# Designing a minibinder against an Aeromonas lytic transglycosylase domain-containing protein

Target sequence: MAQCAPKVPKDVLKKILRHESGGQALAVGLNSDLLQLKTQPKNQQQAERLIRILDAAGLSYDVGVGQVNSRNLSRWGVDPVAALDVCHNLELAQRVYVDCASRYNSVSEILSCYNTNDPLKGVKNGYVSKVLKGKGSVQVDVVKRERPGKPSKSSEPKSNSEREAGWIDDSEEWMKDDGWLQ

Starting binder sequence: MEEKIRREADFAYRFLRTAVQYFLEDLTEENFDLLLDVADNAAEILRKVRRMMREMRRRGGEGRR

Folding the sequences together gives this model.
């Protein structure tokens, strides 16, 4: 976890992941204001099929443990199926977070930006409150290798230079536990 | 509210249309099951759109005072 997203404070990353996916690597989010997906994919093949449909339909959707938006993946030239990999997804989520942290200083504004690319809309829609007030642990399958999550030769776009907000710590123990649930 | 109605109905339409196309190009149980799931989600979006349409008519039609 921390090695995959070392620039995001550990407790903040944990809260984001709990809220976004509950730690589910195969999570897919519909970017509908009215509906969350009723049934999440149960295996890799189901997740891939669903993503292919959403992408071919030209719809906006979120991928993986950090729920990285398809428009960012497209802009960065990242294969959305490849973004299902936990470590790769965390690196991409970190990219979103760091970009927001380069523009805003408070955790509230940064989280709002992560959700909406706006420092206030995520506060108004309740996202920031839900992320910060969420309870419980999150379990993420964080099996990290040198390049375990860079499949499909997706080049990460260089469109954004991310700067750290300056409060990222390097601890990561909460994502390496061996319980696979939570 | 009208813009959200249009956007969400279009979402449901594109989602379902594409799932149908994928099933018709590869007739497997897995693709059919996915089509059914997509249809379920699209229908639910449209039901909520119907609620938004009723709310919009209520606000505009009964002489908001």
């Amino acid at each position: 976890m921390a090695q995959c997203a070392p620039k995001v404070p550990k407790d903040v990353l944990k809260k984001i992941l709990r809220h976004e996916s509950g730690g589910q690597a195969l999570a897919v989010g519909l970017n509908s204001d009215l509906l969350q997906l009723k049934t999440q994919p149960k295996n890799q093949q189901q997740a891939e099929r669903l993503i292919r449909i959403l992408d071919a339909a030209g719809l906006s959707y979120d991928v993986g443990v950090g729920q990285v938006n398809s428009r960012n993946l497209s802009r960065w030239g990242v294969d959305p199926v490849a973004a299902l990999d936990v470590c790769h997804n965390l690196e991409l989520a970190q990219r979103v977070y760091v970009d927001c942290a380069s523009r805003y200083n408070s955790v509230s504004e940064i989280l709002s930006c992560y959700n909406t690319n706006d420092p206030l809309k995520g506060v108004k829609n309740g996202y920031v409150s839900k992320v910060l007030k969420g309870k419980g642990s999150v379990q993420v399958d964080v099996v990290k290798r040198e390049r375990p999550g860079k499949p499909s030769k997706s080049s990460e776009p260089k469109s954004n230079s991310e700067r750290e907000a300056g409060w990222i710590d390097d601890s990561e123990e909460w994502m390496k536990d061996d319980g696979w649930l939570q | 509210m009208e813009e959200k109605i249009r956007r969400e109905a279009d979402f449901a339409y594109r989602f379902l249309r594409t799932a149908v196309q994928y099933f018709l190009e590869d007739l497997t149980e897995e693709n059919f099951d996915l089509l059914l799931d997509v249809a379920d989600n699209a229908a639910e979006i449209l039901r909520k759109v119907r609620r938004m349409m009723r709310e919009m008519r209520r606000r505009g039609g009964e002489g908001r005072r």

Every structure and every judgment about binding below was computed rather than measured.

## The helices around target Ile53 and Leu35

The starting binder served as the template, the best design so far, on which each mutant was built. The first mutant was E30D+L34Y, on the binder's second helix, where Glu30 lay against target Arg49 and Leu34 against target Arg49, Leu50 and Ile53. By the model, it was much less likely to bind. It could not be placed reliably, so its contacts were unknown. A tyrosine may have been too bulky here, although the shorter acid could also have contributed.

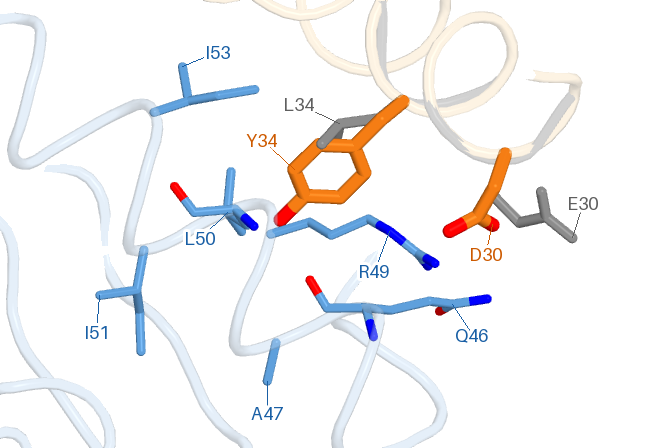
E30D+L34Y overlaid on the template's pose near target Arg49, Leu50 and Ile53, with old side chains gray, new ones orange and target residues blue. Each close-up shows one of several predicted models, with close polar atoms joined by dashes; the text follows the consensus of the predictions, so the two can differ.

A19Q+E30N changed Ala19, which touched target Ile53 from the first helix, and Glu30 beside target Arg49. This mutant was predicted to be far less likely to bind. Gln19 still met Ile53, but the binder shifted, Asn30 hydrogen-bonded to target Gln46 and the Gln40 backbone, and binder Arg7 lost its salt bridge to target Asp33. Crowding at position 19 or the loss of charge near Arg49 could have been responsible.

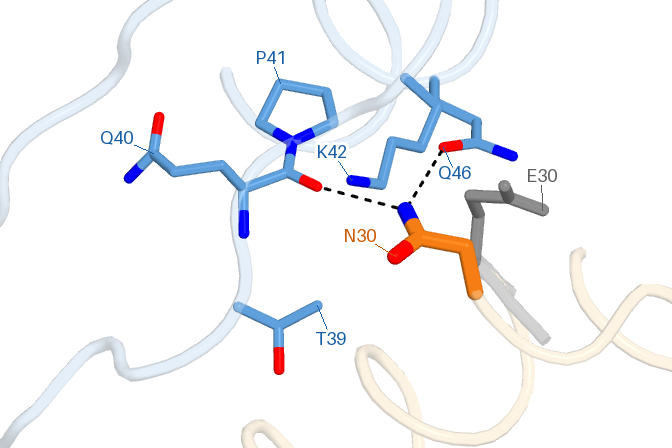
E30N near target Gln40, Lys42 and Gln46, with the old binder overlaid on the new pose.

I45Y replaced a second-helix isoleucine that rested on target Leu35. Binding became much less likely in the model. Tyr45 touched target Leu34 and Leu35, but binder Asn41 lost its contacts with target Leu35 and Lys38, including a backbone hydrogen bond. The large ring probably disturbed the fit along this loop.

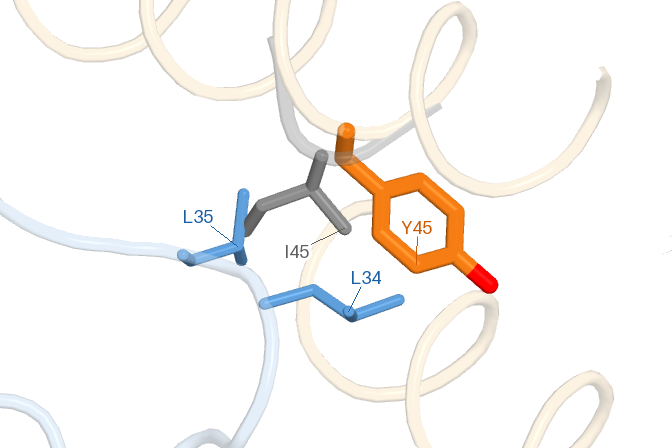
I45Y beside target Leu34 and Leu35, with the old binder overlaid on the new pose.

K4E+R14Y altered the first helix, where Lys4 grazed target Asp33 and Arg14 lay against target Leu59. The model judged this mutant less likely to bind. Glu4 made no lasting contact, while Tyr14 touched target Ala57 and hydrogen-bonded to the Ala56 backbone. The binder moved and lost the Arg7 salt bridge. Repulsion between Glu4 and Asp33 was one plausible cause, and the tyrosine another.

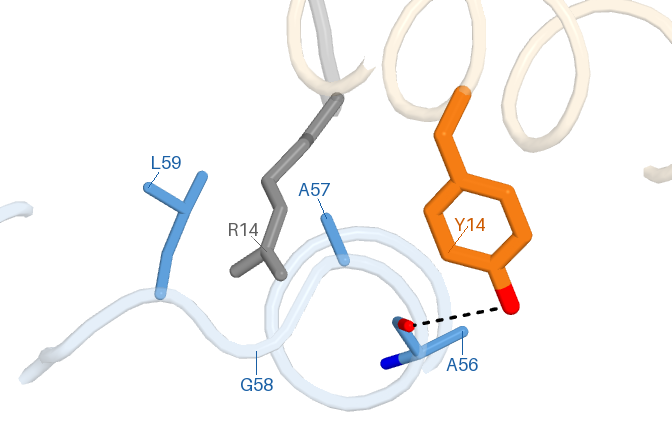
R14Y beside target Ala56, Ala57, Gly58 and Leu59.

A19R replaced the alanine facing target Ile53. By the model, the mutant was far less likely to bind, and no dependable pose emerged. A long, charged side chain presumably could not fit where a methyl group met a hydrophobic surface, especially with the positive target Arg49 nearby.

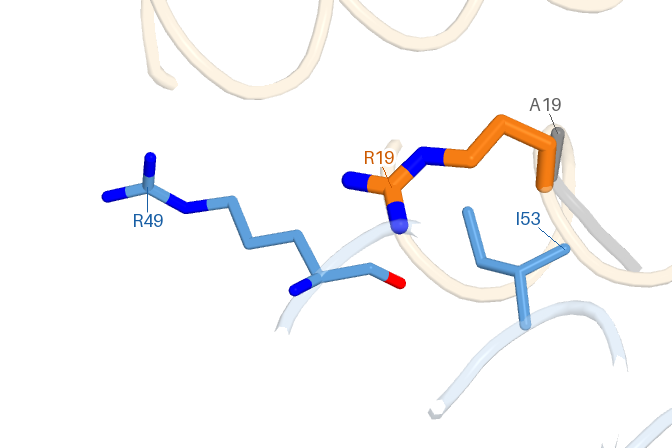
A19R overlaid on the template's pose near target Arg49 and Ile53.

F11D+I45A changed Phe11, which covered target Leu30, Ser32 and Leu59, and Ile45, which met target Leu35. This mutant was more likely to bind, by the model, and became the template. In a shifted pose, Asp11 touched Leu59 and Ala45 touched target Leu34 and Leu35. Binder Phe15 gained target Leu35 and Leu37, and Lys4 replaced Arg7 as the salt-bridge partner of target Asp33. Removing bulk may have let the helices settle against the loop, though neither change could be credited alone.

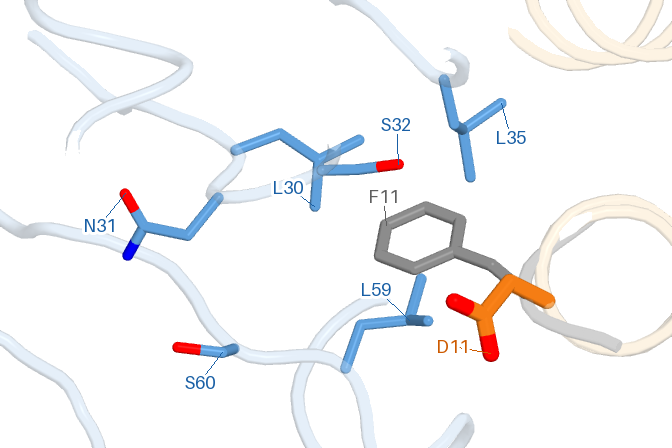
F11D near target Leu30, Ser32, Leu35 and Leu59.

## The rim near target Ser32 and Ala56

In D11L+A12Y, the binder gave up Asp11, beside target Leu59, and Ala12, which only brushed target Leu35. The model found it much less likely to bind than the new template. Leu11 recovered the original phenylalanine's contacts with target Leu30, Ser32 and Leu59, while Tyr12 hardly reached Leu35 and binder Ala45 lost target Leu34. The added bulk may have undone the closer fit, despite the extra hydrophobic contact.

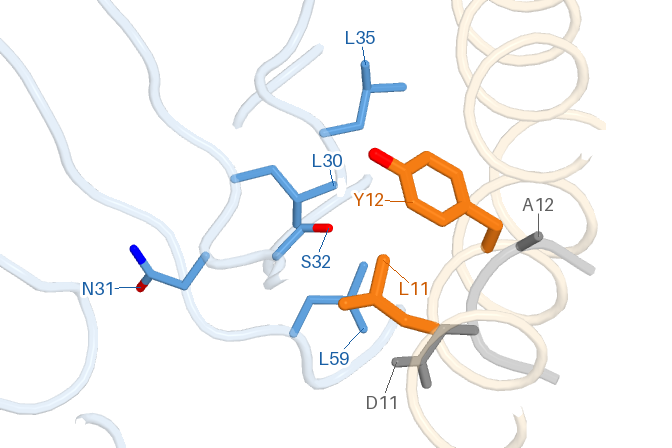
D11L+A12Y near target Leu30, Ser32, Leu35 and Leu59.

Y22I+K48V replaced Tyr22, which lay across target Arg52, Ile53 and Ala56, and Lys48, which touched target Leu34 and hydrogen-bonded to its backbone. The predicted chance of binding fell. Ile22 no longer reached Ala56, and Val48 kept the contact with Leu34 but had no side-chain donor for the hydrogen bond. Either loss could have explained the result.

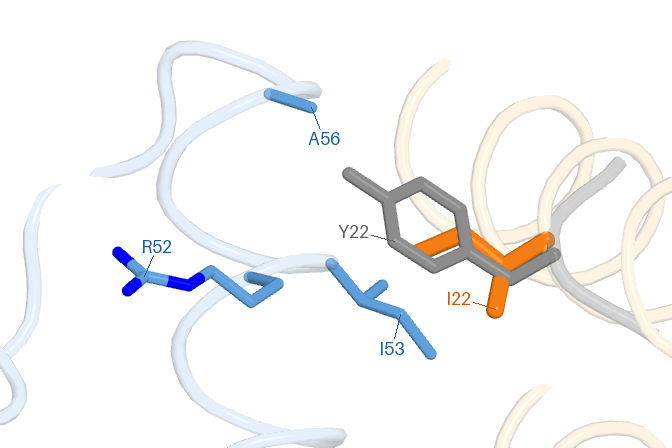
Y22I against target Arg52, Ile53 and Ala56.

D11E+R14Y changed Asp11, next to target Leu59, and Arg14, now hydrogen-bonded to the backbone of target Ala57. This mutant was less likely to bind, according to the model. Glu11 added a hydrogen bond to target Ser32, whereas Tyr14 merely touched Ala57, and binder Glu44 lost target Lys38. Both mutants with Tyr14 had fared poorly, which cast suspicion on the ring without isolating its effect.

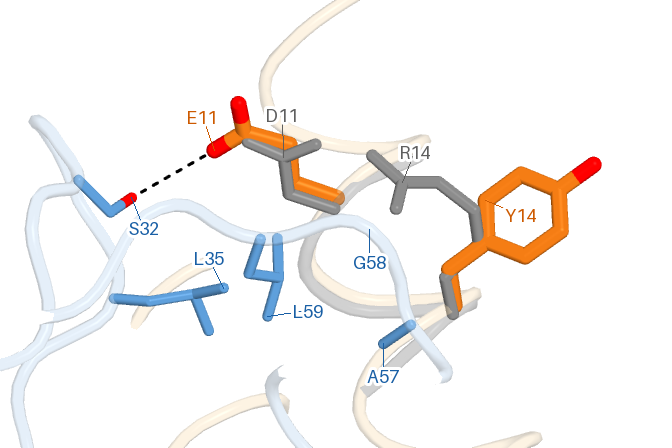
D11E+R14Y near target Ser32, Ala57 and Leu59.

R14S+Y22F shortened the arginine bonded to target Ala57 and took the hydroxyl from the tyrosine covering target Arg52, Ile53 and Ala56. By the model, it was about as likely to bind as the template, which stayed in place. Ser14 scarcely reached Ala57, and Phe22 kept the tyrosine's contacts. Unless the changes offset each other, neither the arginine's hydrogen bond nor the hydroxyl was essential.

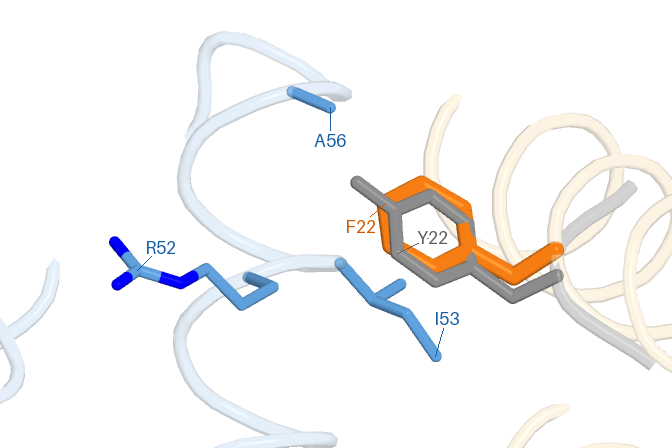
Y22F against target Arg52, Ile53 and Ala56.

## The target loop from Asp33 to Thr39 and its surroundings

A45I+K48E changed Ala45, which met target Leu34 and Leu35, and Lys48, the donor to that Leu34's backbone. The model made this mutant far less likely to bind. The pose shifted, Ile45 touched only Leu35, and Glu48 touched Leu34 without the hydrogen bond. Binder Lys4 and Glu8 also lost contacts with the loop. Renewed bulk at position 45 and an acid facing a backbone carbonyl were both plausible causes.

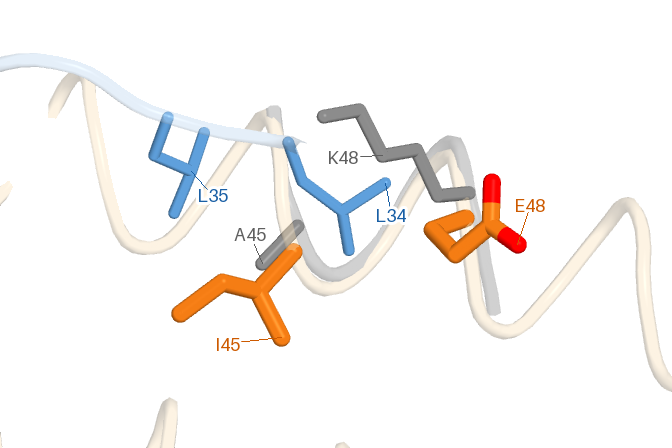
A45I+K48E beside target Leu34 and Leu35, with the old binder overlaid on the new pose.

K4F replaced the lysine that formed a salt bridge with target Asp33. Binding was more likely, by the model, and the mutant became the template. Phe4 lay against target Asp33 and Leu34, while binder Arg7 resumed the salt bridge. The gain probably came from covering the loop with a nonpolar side chain while a neighbor supplied the charge.

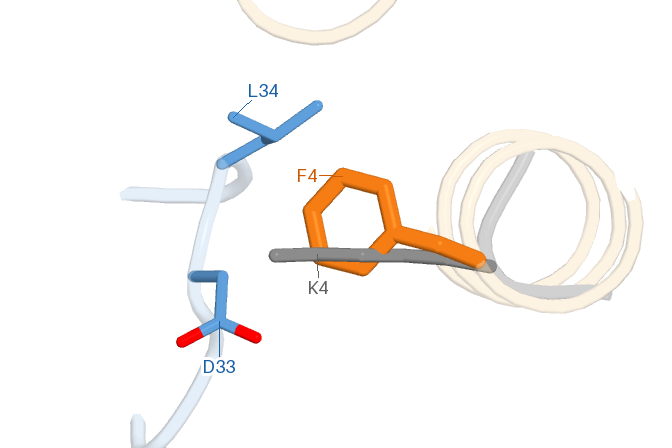
K4F beside target Asp33 and Leu34.

A19D+D37N changed Ala19, against target Ile53, and Asp37, in marginal contact with target Thr39. The mutant was computed to be less likely to bind. Asp19 and Asn37 kept those contacts, but binder Leu34 lost Ile53 and binder Asn41 lost its hydrogen bond to the target Lys38 backbone. As with glutamine and arginine, a larger, polar residue at position 19 seemed a poor match for Ile53.

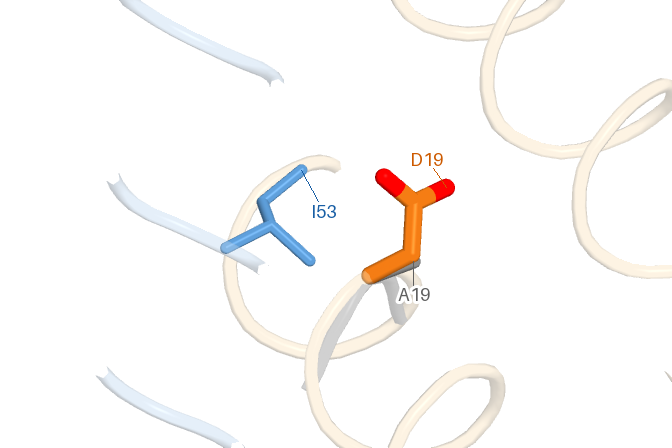
A19D beside target Ile53.

F4M+F15L replaced Phe4, on target Asp33 and Leu34, and Phe15, nestled among target Leu30, Leu35, Leu37, Leu50, Ile53, Leu54 and Leu59. The model rated it less likely to bind. Met4 preserved its predecessor's contacts, but Leu15 reached only Leu35, Leu54 and Leu59. An underfilled hydrophobic pocket was the likelier explanation.

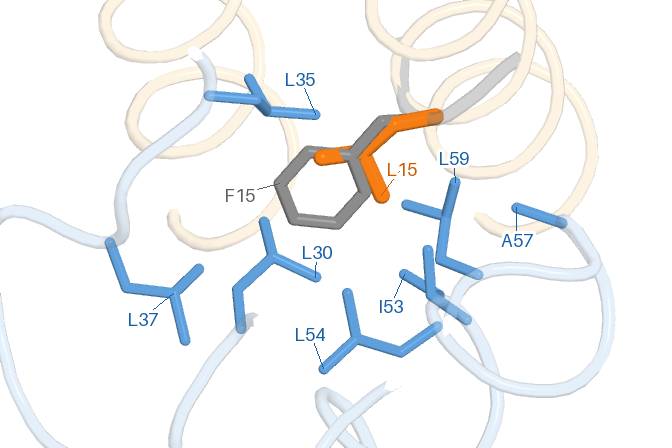
F15L among target Leu30, Leu35, Leu37, Ile53, Leu54 and Leu59.

N41K+A42V changed Asn41, hydrogen-bonded to the target Lys38 backbone, and Ala42, at the fringe of target Leu35. This mutant was much less likely to bind, by the model. Lys41 touched target Gln36, Leu37 and Lys38 without forming the hydrogen bond, Val42 gained nothing, and binder Met52 lost target Leu34. The missing bond and a positive charge beside Lys38 may both have hurt, though the valine could not be excluded.

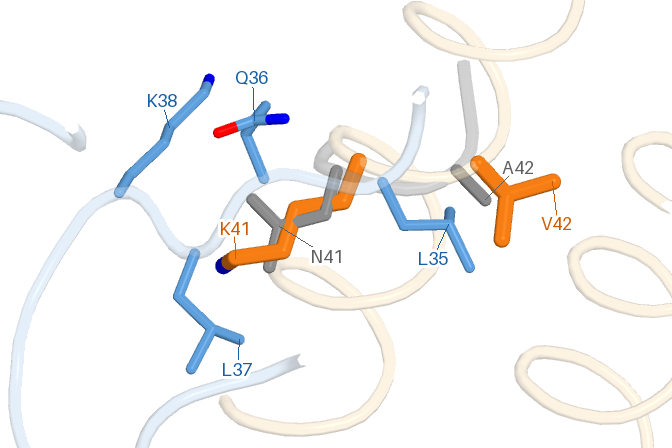
N41K+A42V near target Leu35, Gln36, Leu37 and Lys38.

F4L exchanged the ring lying on target Asp33 and Leu34 for a branched side chain. The predicted likelihood of binding was essentially unchanged, and the template kept Phe4. Leu4 touched only Asp33, and binder Glu8 gained a hydrogen bond to that residue's backbone. Nonpolar character apparently mattered more here than the ring or its contact with Leu34.

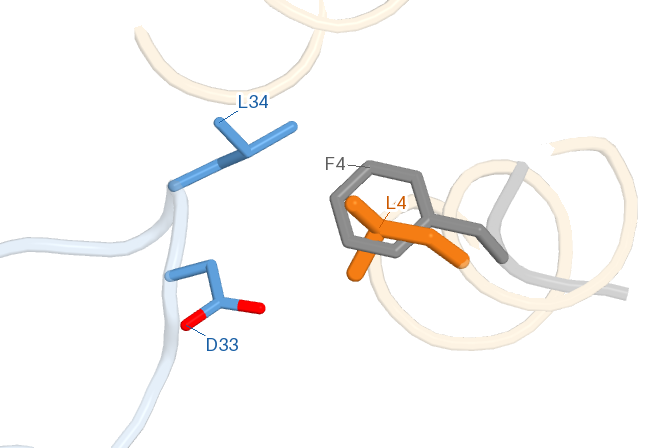
F4L beside target Asp33 and Leu34.

E8D+E44R changed Glu44, which skimmed target Lys38, and Glu8, which hydrogen-bonded to target Ser32 and the Leu34 backbone despite lying near the like charge of Asp33. By the model, binding was far less likely. Asp8 touched Leu34 but made neither hydrogen bond, Arg44 lay against Lys38, and binder Phe4 lost its hold on the loop. The shorter acid probably lacked reach, and the arginine may have added repulsion.

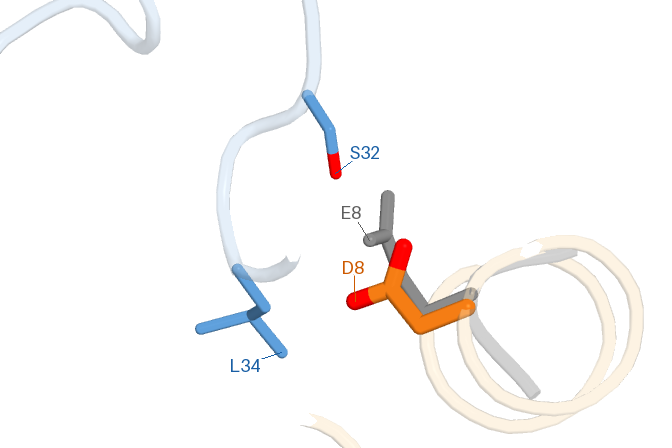
E8D near target Ser32 and Leu34, with the old binder overlaid on the new pose.

Y22F+N41D changed Tyr22, then touching target Arg49, Arg52, Ile53 and Ala56 with a backbone hydrogen bond to Arg49, and Asn41, bonded to the target Lys38 backbone. The mutant was more likely to bind, by the model, and became the template. Phe22 kept Arg52, Ile53 and Ala56. Asp41 retained the hydrogen bond and added target Leu37, while binder Asp11 took over from Glu8 in bonding to target Ser32. Since Y22F had appeared in a neutral mutant, an acid near Lys38 was the more plausible source of the gain, although it was never tried alone.

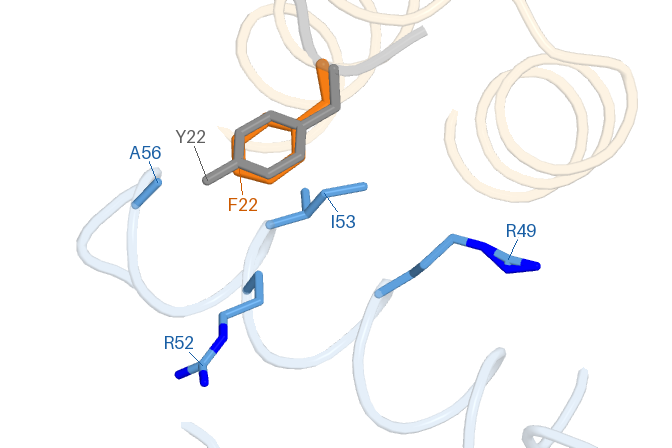
Y22F near target Arg49, Arg52, Ile53 and Ala56.

## The whole interface

The best design carried K4F+F11D+Y22F+N41D+I45A. By the model, it was far more likely to bind than the starting binder, and its interface was predicted with confidence.

Final binder sequence: MEEFIRREADDAYRFLRTAVQFFLEDLTEENFDLLLDVADDAAEALRKVRRMMREMRRRGGEGRR

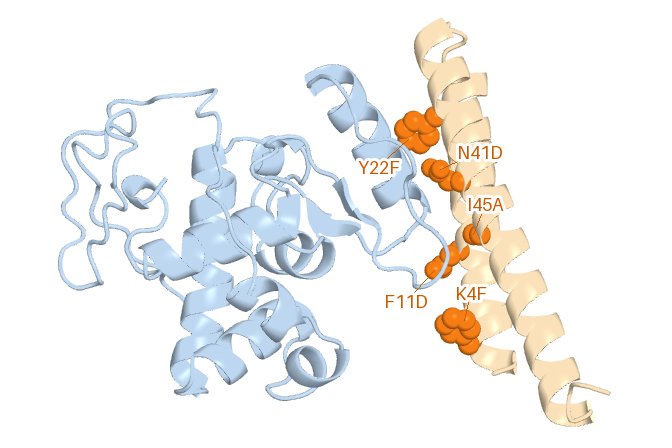
The final complex, with the target pale blue, the binder pale orange and side chains that differ from the start shown as orange spheres.

The predictions favored a hydrophobic center, with binder Phe15 filling the pocket formed by target Leu35, Leu37, Leu50, Ile53, Leu54 and Leu59. Around target Ile53, they favored a small Ala19, an aromatic ring at position 22 and the original Thr18, Glu30 and Leu34.

Along the target loop, they favored phenylalanine or leucine at binder position 4, Arg7 to pair with target Asp33, and Glu8 and Lys48 to reach the loop's backbone. Binder Asp11 suited target Ser32, Ala45 suited target Leu35, and Asp41 suited target Lys38.

The predictions argued most directly against arginine at binder position 19 and tyrosine at 45. Paired changes also cautioned against other polar residues at 19, added bulk at 11, 12 or 34, tyrosine at 14, shorter side chains at 8 or 15, losing Lys48, and positive charges near target Lys38.